# Tuning a nanobody against a Pontibacillus KTSC domain protein

The target was a KTSC domain-containing protein from Pontibacillus: MVQTTQFDQRKWNLKTFDKIGYDHDEKRLYIFYLNGSIVEFSNIEEGMVFQFIVSINKESFVKDTFYRYFLNRVIYKEASLSC

The starting nanobody, numbered sequentially along its chain, was: QVQLVESGGGLVQAGDSLRLSCAASGRTLNDYAVAWFRQAPGKEREFVAAIRWSTGTTYYADSVRGRFTISKDNAKNTVNLRMNSLKSEDTAIYYCAAFPFLSSSPGSTLRDEFYWGQGTQVTVSS

A model of the two together, with the target as the first chain:
């Protein structure tokens, strides 16, 4: 099951996302972007999630660690309002 | 809410050992990590060590790995930091923090809210 954490954007100076999810059994991390997109990162160990949670600059951590070293894909993109 | 009280700080000589304690109250820590951070004058706060309450899993900054040991006492609801081989660069105010880390409840969302103690001064003279 995916476990989620909601971050205070002001406290962490977050501009693009405010929530992550982690599936411990599948070792998958999800970033929930404010624009509605969800990005999945594979092979993320719990220790890496911890390092992210305590990091001061989480936006840079995503760019410099998750995107740089881990396989990733967009698994959801918010549909237009024309539904 | 979680309240945290640090104790055990003081003035020591380089090479000495010191033990810090952090007493937590206000709620159970099952979904929390408890950590030590430190801040020297004019520096940014930096992570030192942490323990995930539910699993006992520990994490250390590279600068303290092998010298510091974090542990918990479930009965006392406390976290201890044993600091060995202290150096002058370990001089700082040490803060205990508690924060939600990987909820145990399926489908739940935890608010990211760090609770901080008042800090305890550690001074290492050479």
């Amino acid at each position: 099951m995916v476990q989620t954490t909601q971050f205070d954007q002001r406290k962490w100076n977050l501009k693009t996302f405010d929530k992550i999810g982690y599936d411990h059994d599948e070792k998958r991390l999800y970033i929930f972007y404010l624009n509605g997109s969800i990005v999945e990162f594979s092979n993320i160990e719990e220790g890496m999630v911890f390092q992210f949670i305590v990091s001061i600059n989480k936006e840079s951590f995503v760019k410099d660690t998750f995107y740089r070293y881990f396989l990733n894909r967009v698994i959801y993109k918010e549909a237009s309002l024309s539904c | 809410q979680v309240q945290l009280v640090e104790s055990g700080g003081g003035l020591v000589q380089a090479g000495d050992s010191l033990r810090l304690s952090c007493a937590a109250s206000g709620r159970t820590l099952n979904d929390y990590a408890v950590a030590w951070f430190r801040q020297a004058p004019g520096k940014e706060r930096e992570f030192v060590a942490a323990i995930r309450w539910s699993t006992g899993t520990t994490y250390y900054a590279d600068s303290v790995r092998g010298r510091f040991t974090i542990s918990k006492d479930n009965a006392k609801n406390t976290v201890n930091l044993r600091m060995n081989s202290l150096k002058s660069e370990d001089t700082a105010i040490y803060y205990c923090a508690a924060f939600p880390f990987l909820s145990s409840s399926p489908g739940s969302t935890l608010r990211d809210e760090f609770y901080w103690g008042q800090g305890t001064q550690v001074t290492v003279s050479s």

All structures and outcomes here are model predictions, not experimental measurements.

## 1. L110I

Introduced into the binder's CDR3, L110I left predicted affinity about the same. L110 had hydrogen bonded to target Q6 backbone to backbone, which needs no particular side chain. That might explain the tolerance, though the mutant's pose was too uncertain to tell. The starting design remained the current lead.

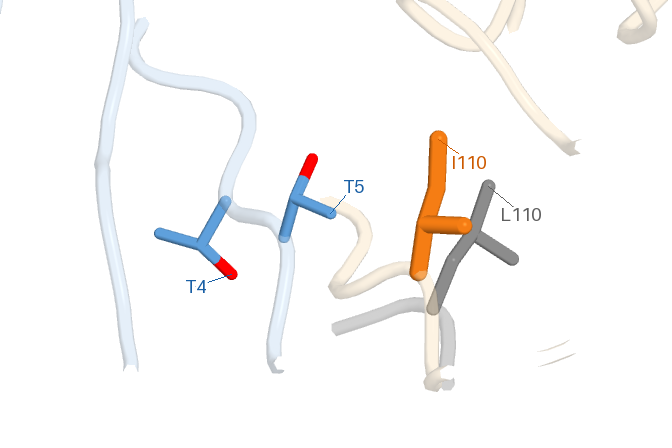
L110I near target T4 and T5, with the old side chain gray, the new one orange and target residues blue. Only one of the repeated predictions is pictured each time, with dashes for its possible hydrogen bonds; the text counts only contacts that most of the models share.

## 2. F101M

Against the current lead, the F101M mutant lost on predicted affinity. In CDR3, F101 had rested against E46, V49, F50 and I53 on a target helix. The mutant could not be placed reliably, but flexible methionine probably covered that largely hydrophobic patch less well than a flat ring.

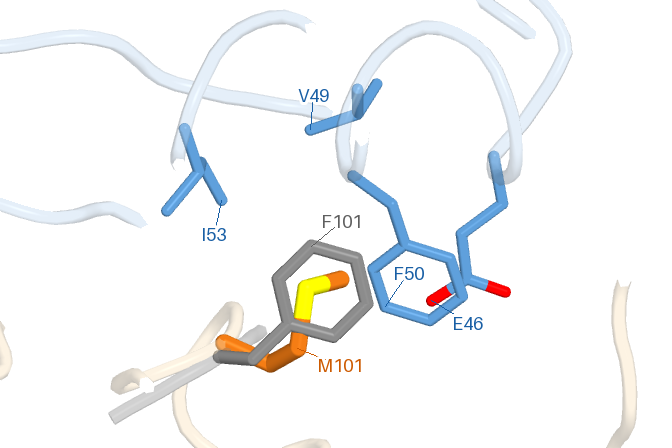
F101M with target E46, V49, F50 and I53.

## 3. T57R and Y59R

Modelled affinity decreased following two CDR2 changes, T57R and Y59R. T57 had only grazed target E46, while Y59 had hydrogen bonded to it and lain against target G47 and F50. Arginines might seem natural partners for a glutamate, but no dependable pose emerged, and this mutant alone could not separate their effects.

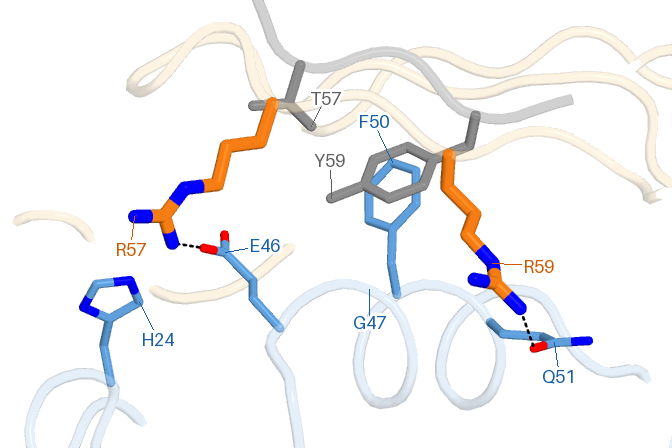
T57R and Y59R with target H24, E46, G47, F50 and Q51.

## 4. F114Y

Predicted binding was roughly unchanged after F114Y in CDR3. The ring kept its contact with target W12, and the new hydroxyl could hydrogen bond to the backbone of target I53. That bond may only have repaid the cost of taking the hydroxyl out of water. The change was not kept.

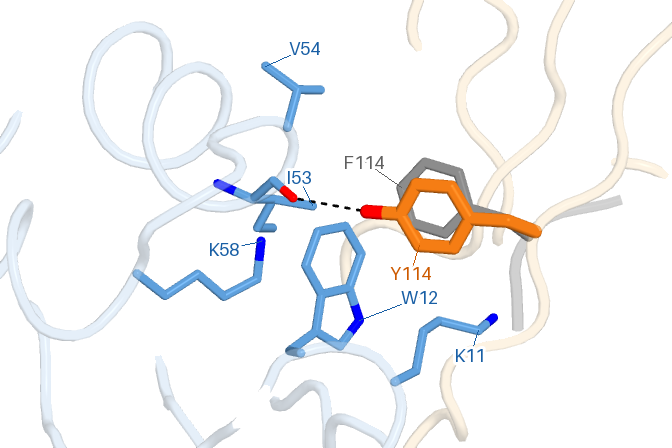
F114Y with target K11, W12, I53, V54 and K58.

## 5. Y59R

On its own, Y59R lowered expected affinity relative to the current lead. Replacing this tyrosine was therefore enough to do harm without T57R. The pose was again unclear, but a long, charged chain was plausibly a poor substitute for a ring over target G47 and F50.

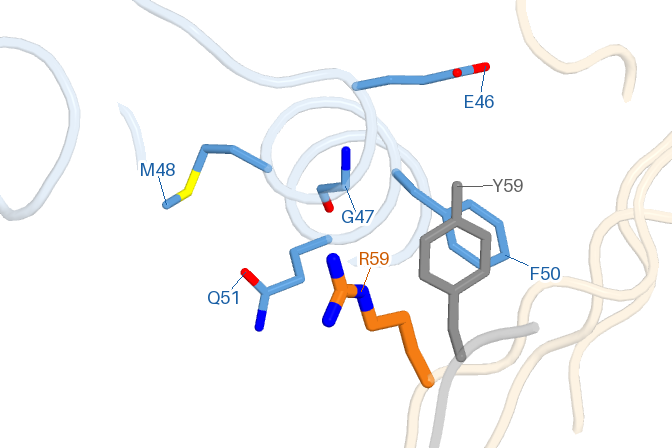
Y59R with target E46, G47, M48, F50 and Q51.

## 6. S108E

For the S108E mutant, computed binding persisted at about the same level. This CDR3 serine had just brushed target T4, and glutamate did little more with Q3 and T4, suggesting a peripheral position. Elsewhere, binder R52 and L102 lost their packing against target E46 and Y22, respectively. The serine stayed.

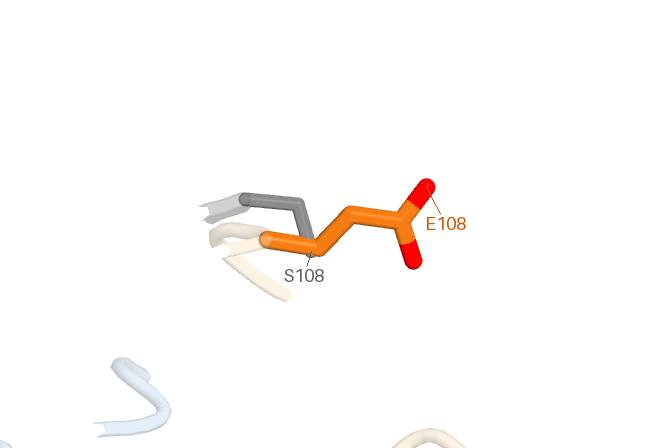
S108E, with no target residue close enough to be drawn.

## 7. Y59F

Y59F gave a binder whose predicted affinity was essentially conserved. It removed the hydroxyl available for bonding to target E46 but kept the ring. Alongside Y59R, this suggested that the ring mattered more, although the mutant's contacts could not be established. The current lead kept its tyrosine.

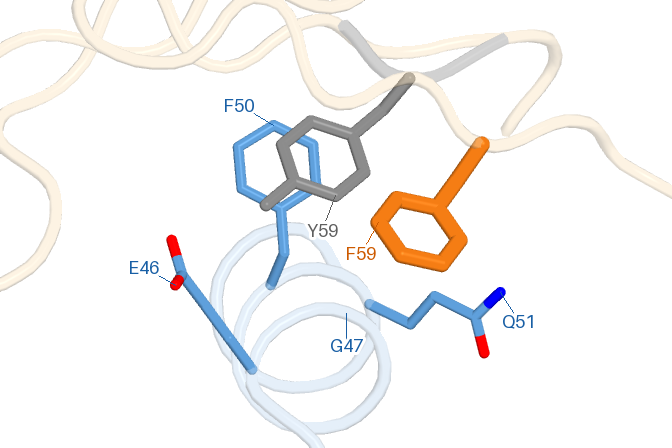
Y59F with target E46, G47, F50 and Q51.

## 8. L102Y

The L102Y mutant tied with the current lead on modelled affinity. The CDR3 leucine had nestled against target Y22 and E46, whereas tyrosine only skimmed target M1 and Q3. Meanwhile, binder A33 picked up contact with target F50, perhaps offsetting the loss. The change was set aside.

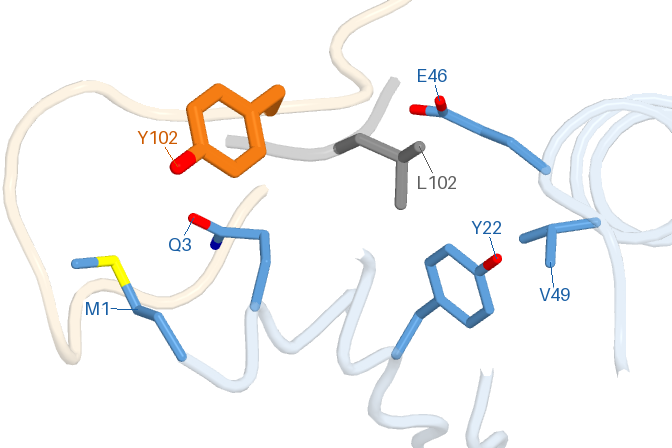
L102Y with target M1, Q3, Y22, E46 and V49.

## 9. A50P

Following A50P in CDR2, predicted affinity increased. Like alanine, proline sat against target F50, but its compact ring offers more nonpolar surface and restrains the backbone, either of which could have helped.

The surroundings shifted too. Binder Y59 traded its hydrogen bond with target E46 for bonding and packing with Q51, and binder T57 settled against E46. Binder R52 lost its packing on E46, and L110 its backbone bond to target Q6. This mutant became the current lead.

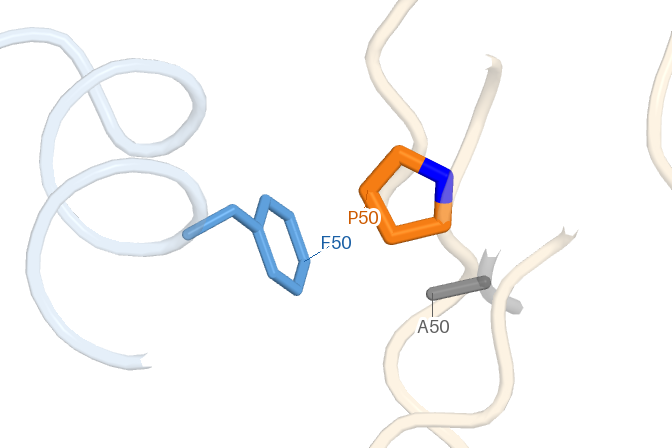
A50P with target F50.

## 10. F99L

Computed binding fell sharply after F99L in CDR3. F99 had covered I53 and V54 on the target helix, and the mutant had no well-defined pose. Leucine is also hydrophobic, so the likely shortfall was the reach and flat face of an aromatic ring.

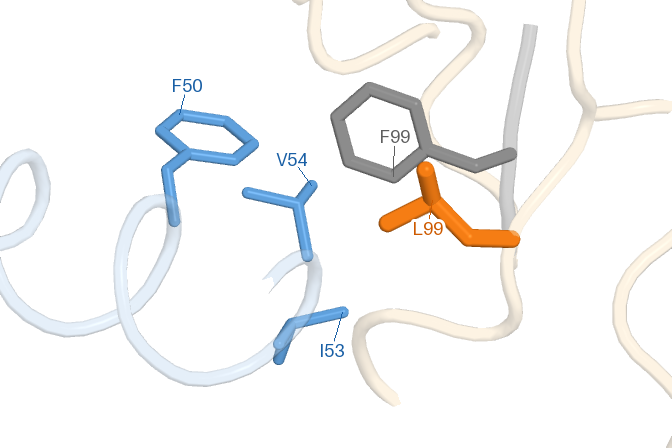
F99L with target F50, I53 and V54.

## 11. L110W and F114T

Together, the CDR3 changes L110W and F114T greatly lowered expected affinity. In the current lead, L110 had no lasting target contact, while F114 lay against target W12 and V54. Small, polar threonine might have left that patch uncovered, or bulky tryptophan might have disturbed the loop. With an uncertain pose and neither change tried alone, the cause stayed open.

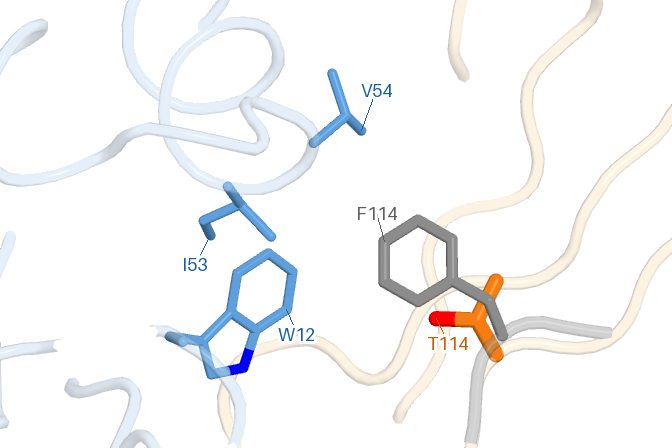
F114T laid onto the earlier design's pose, with target W12, I53 and V54.

## 12. P50W

For the P50W mutant, predicted binding deteriorated badly. Binder P50 had sat directly against target F50. No trustworthy pose was found, but tryptophan was probably too large for that space, and it also gave up proline's backbone restraint.

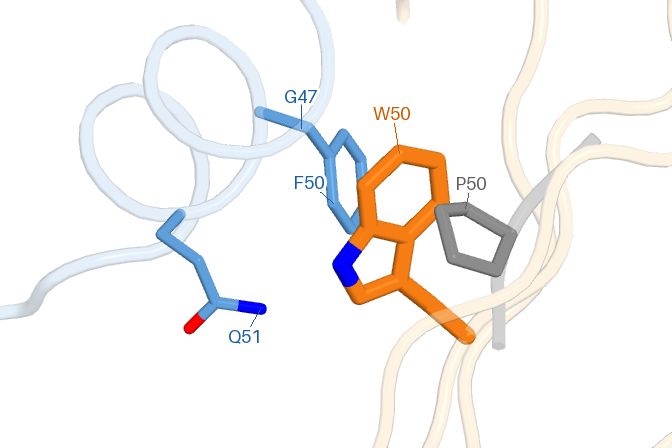
P50W with target G47, F50 and Q51.

## 13. F101I

F101I severely compromised modelled affinity. The phenylalanine had still spanned target E46, V49, F50 and I53, and the mutant's placement was unresolved. With both methionine and isoleucine falling short, this patch appeared to need a broad ring as well as hydrophobicity.

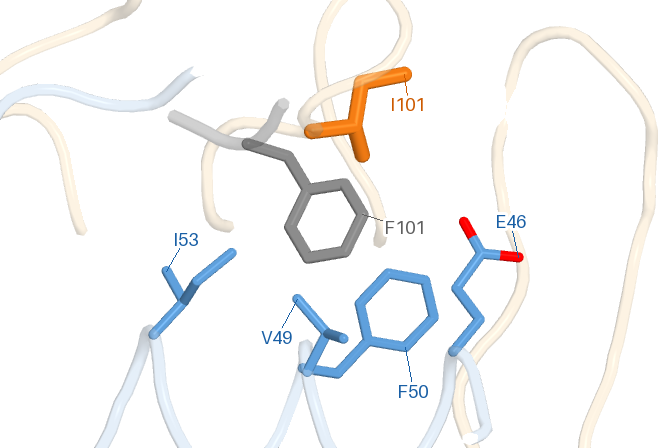
F101I with target E46, V49, F50 and I53.

## 14. T57S and F99Y

The mutant carrying T57S and F99Y beat the current lead on predicted affinity. In CDR2, serine hydrogen bonded to target E46, where threonine had simply made contact. In CDR3, tyrosine preserved the aromatic packing on target I53 and V54, while binder F101 lost touch with E46. The new bond was a plausible contributor, but neither change was isolated. Both were carried forward.

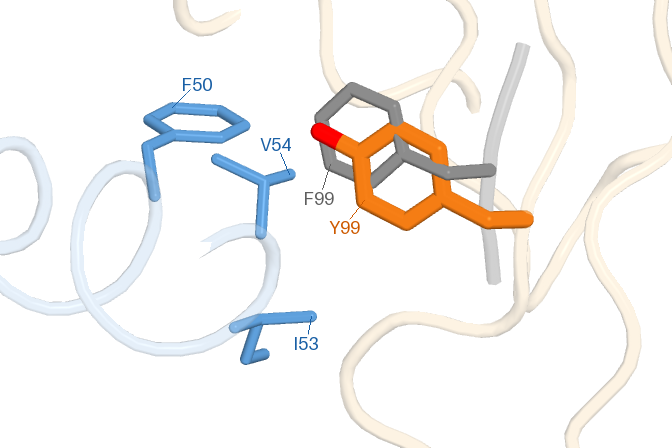
F99Y with target F50, I53 and V54.

## 15. Y59H

Expected affinity rose following Y59H. Histidine retained tyrosine's packing on target G47 and F50 and its hydrogen bond to Q51, but no longer packed against Q51. Those contacts alone did not explain the gain, though a smaller ring that could still hydrogen bond may have fitted more comfortably. This became the current lead.

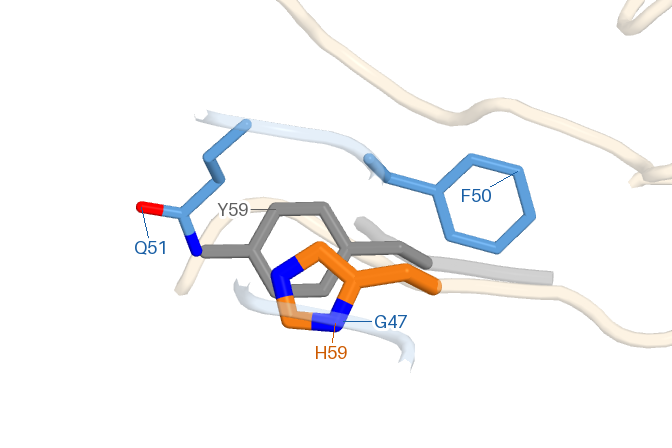
Y59H with target G47, F50 and Q51.

## 16. P50A

Predicted binding dropped steeply after P50A, which restored the original alanine. Proline had still been touching target F50, and without it the pose became uncertain. Alanine had been workable in the starting design, so the remodelled interface may have come to depend on proline's shape or rigidity. The proline stayed.

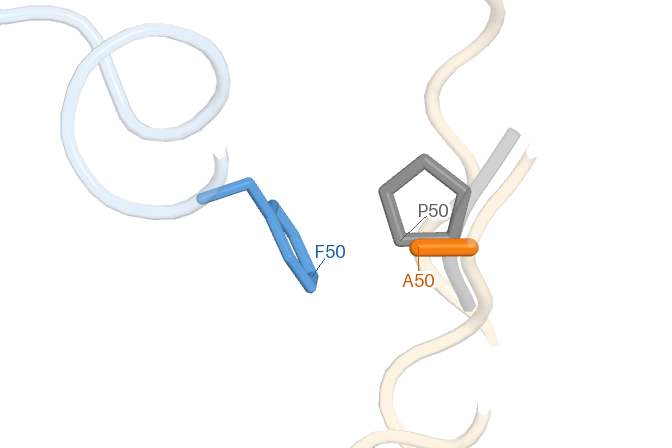
P50A with target F50.

## What this target wants

The best design combined A50P, T57S, Y59H and F99Y. It was predicted to bind far better than the start, with moderate confidence in the modelled interface.

Its sequence was: QVQLVESGGGLVQAGDSLRLSCAASGRTLNDYAVAWFRQAPGKEREFVAPIRWSTGSTHYADSVRGRFTISKDNAKNTVNLRMNSLKSEDTAIYYCAAYPFLSSSPGSTLRDEFYWGQGTQVTVSS

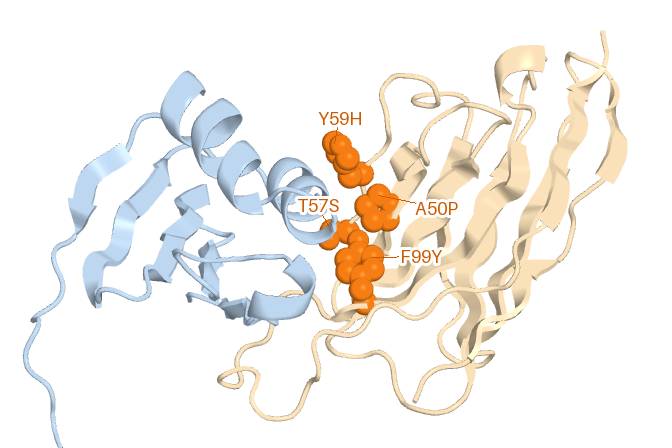
The final complex, with the target pale blue, the binder pale orange and side chains that differ from the start as orange spheres.

The predictions favored aromatic cover for the target helix bearing V49, F50, I53 and V54. That meant phenylalanine at binder position 101 and phenylalanine or tyrosine at 99, supported by framework F37 and F47. Binder F114 bridged target V54 and W12, and tyrosine had been tolerated there earlier.

In CDR2, they favored compact proline at 50 against target F50 and a ring at 59, preferably histidine bonding to target Q51. Target E46 took a salt bridge from binder R52 and a hydrogen bond from S57, though serine's benefit was seen only alongside F99Y.

The rest of the modelled grip came from CDR3. Binder residues 101 to 104 ran along the target's Q3 to T5 strand, and D112 formed a salt bridge with target K11 and hydrogen bonds with W12 and the D8 backbone. These polar contacts were not directly probed.

The predictions argued against aliphatic replacements at binder positions 99 and 101, arginine at 59, tryptophan or a return to alanine at 50, and L110W combined with F114T.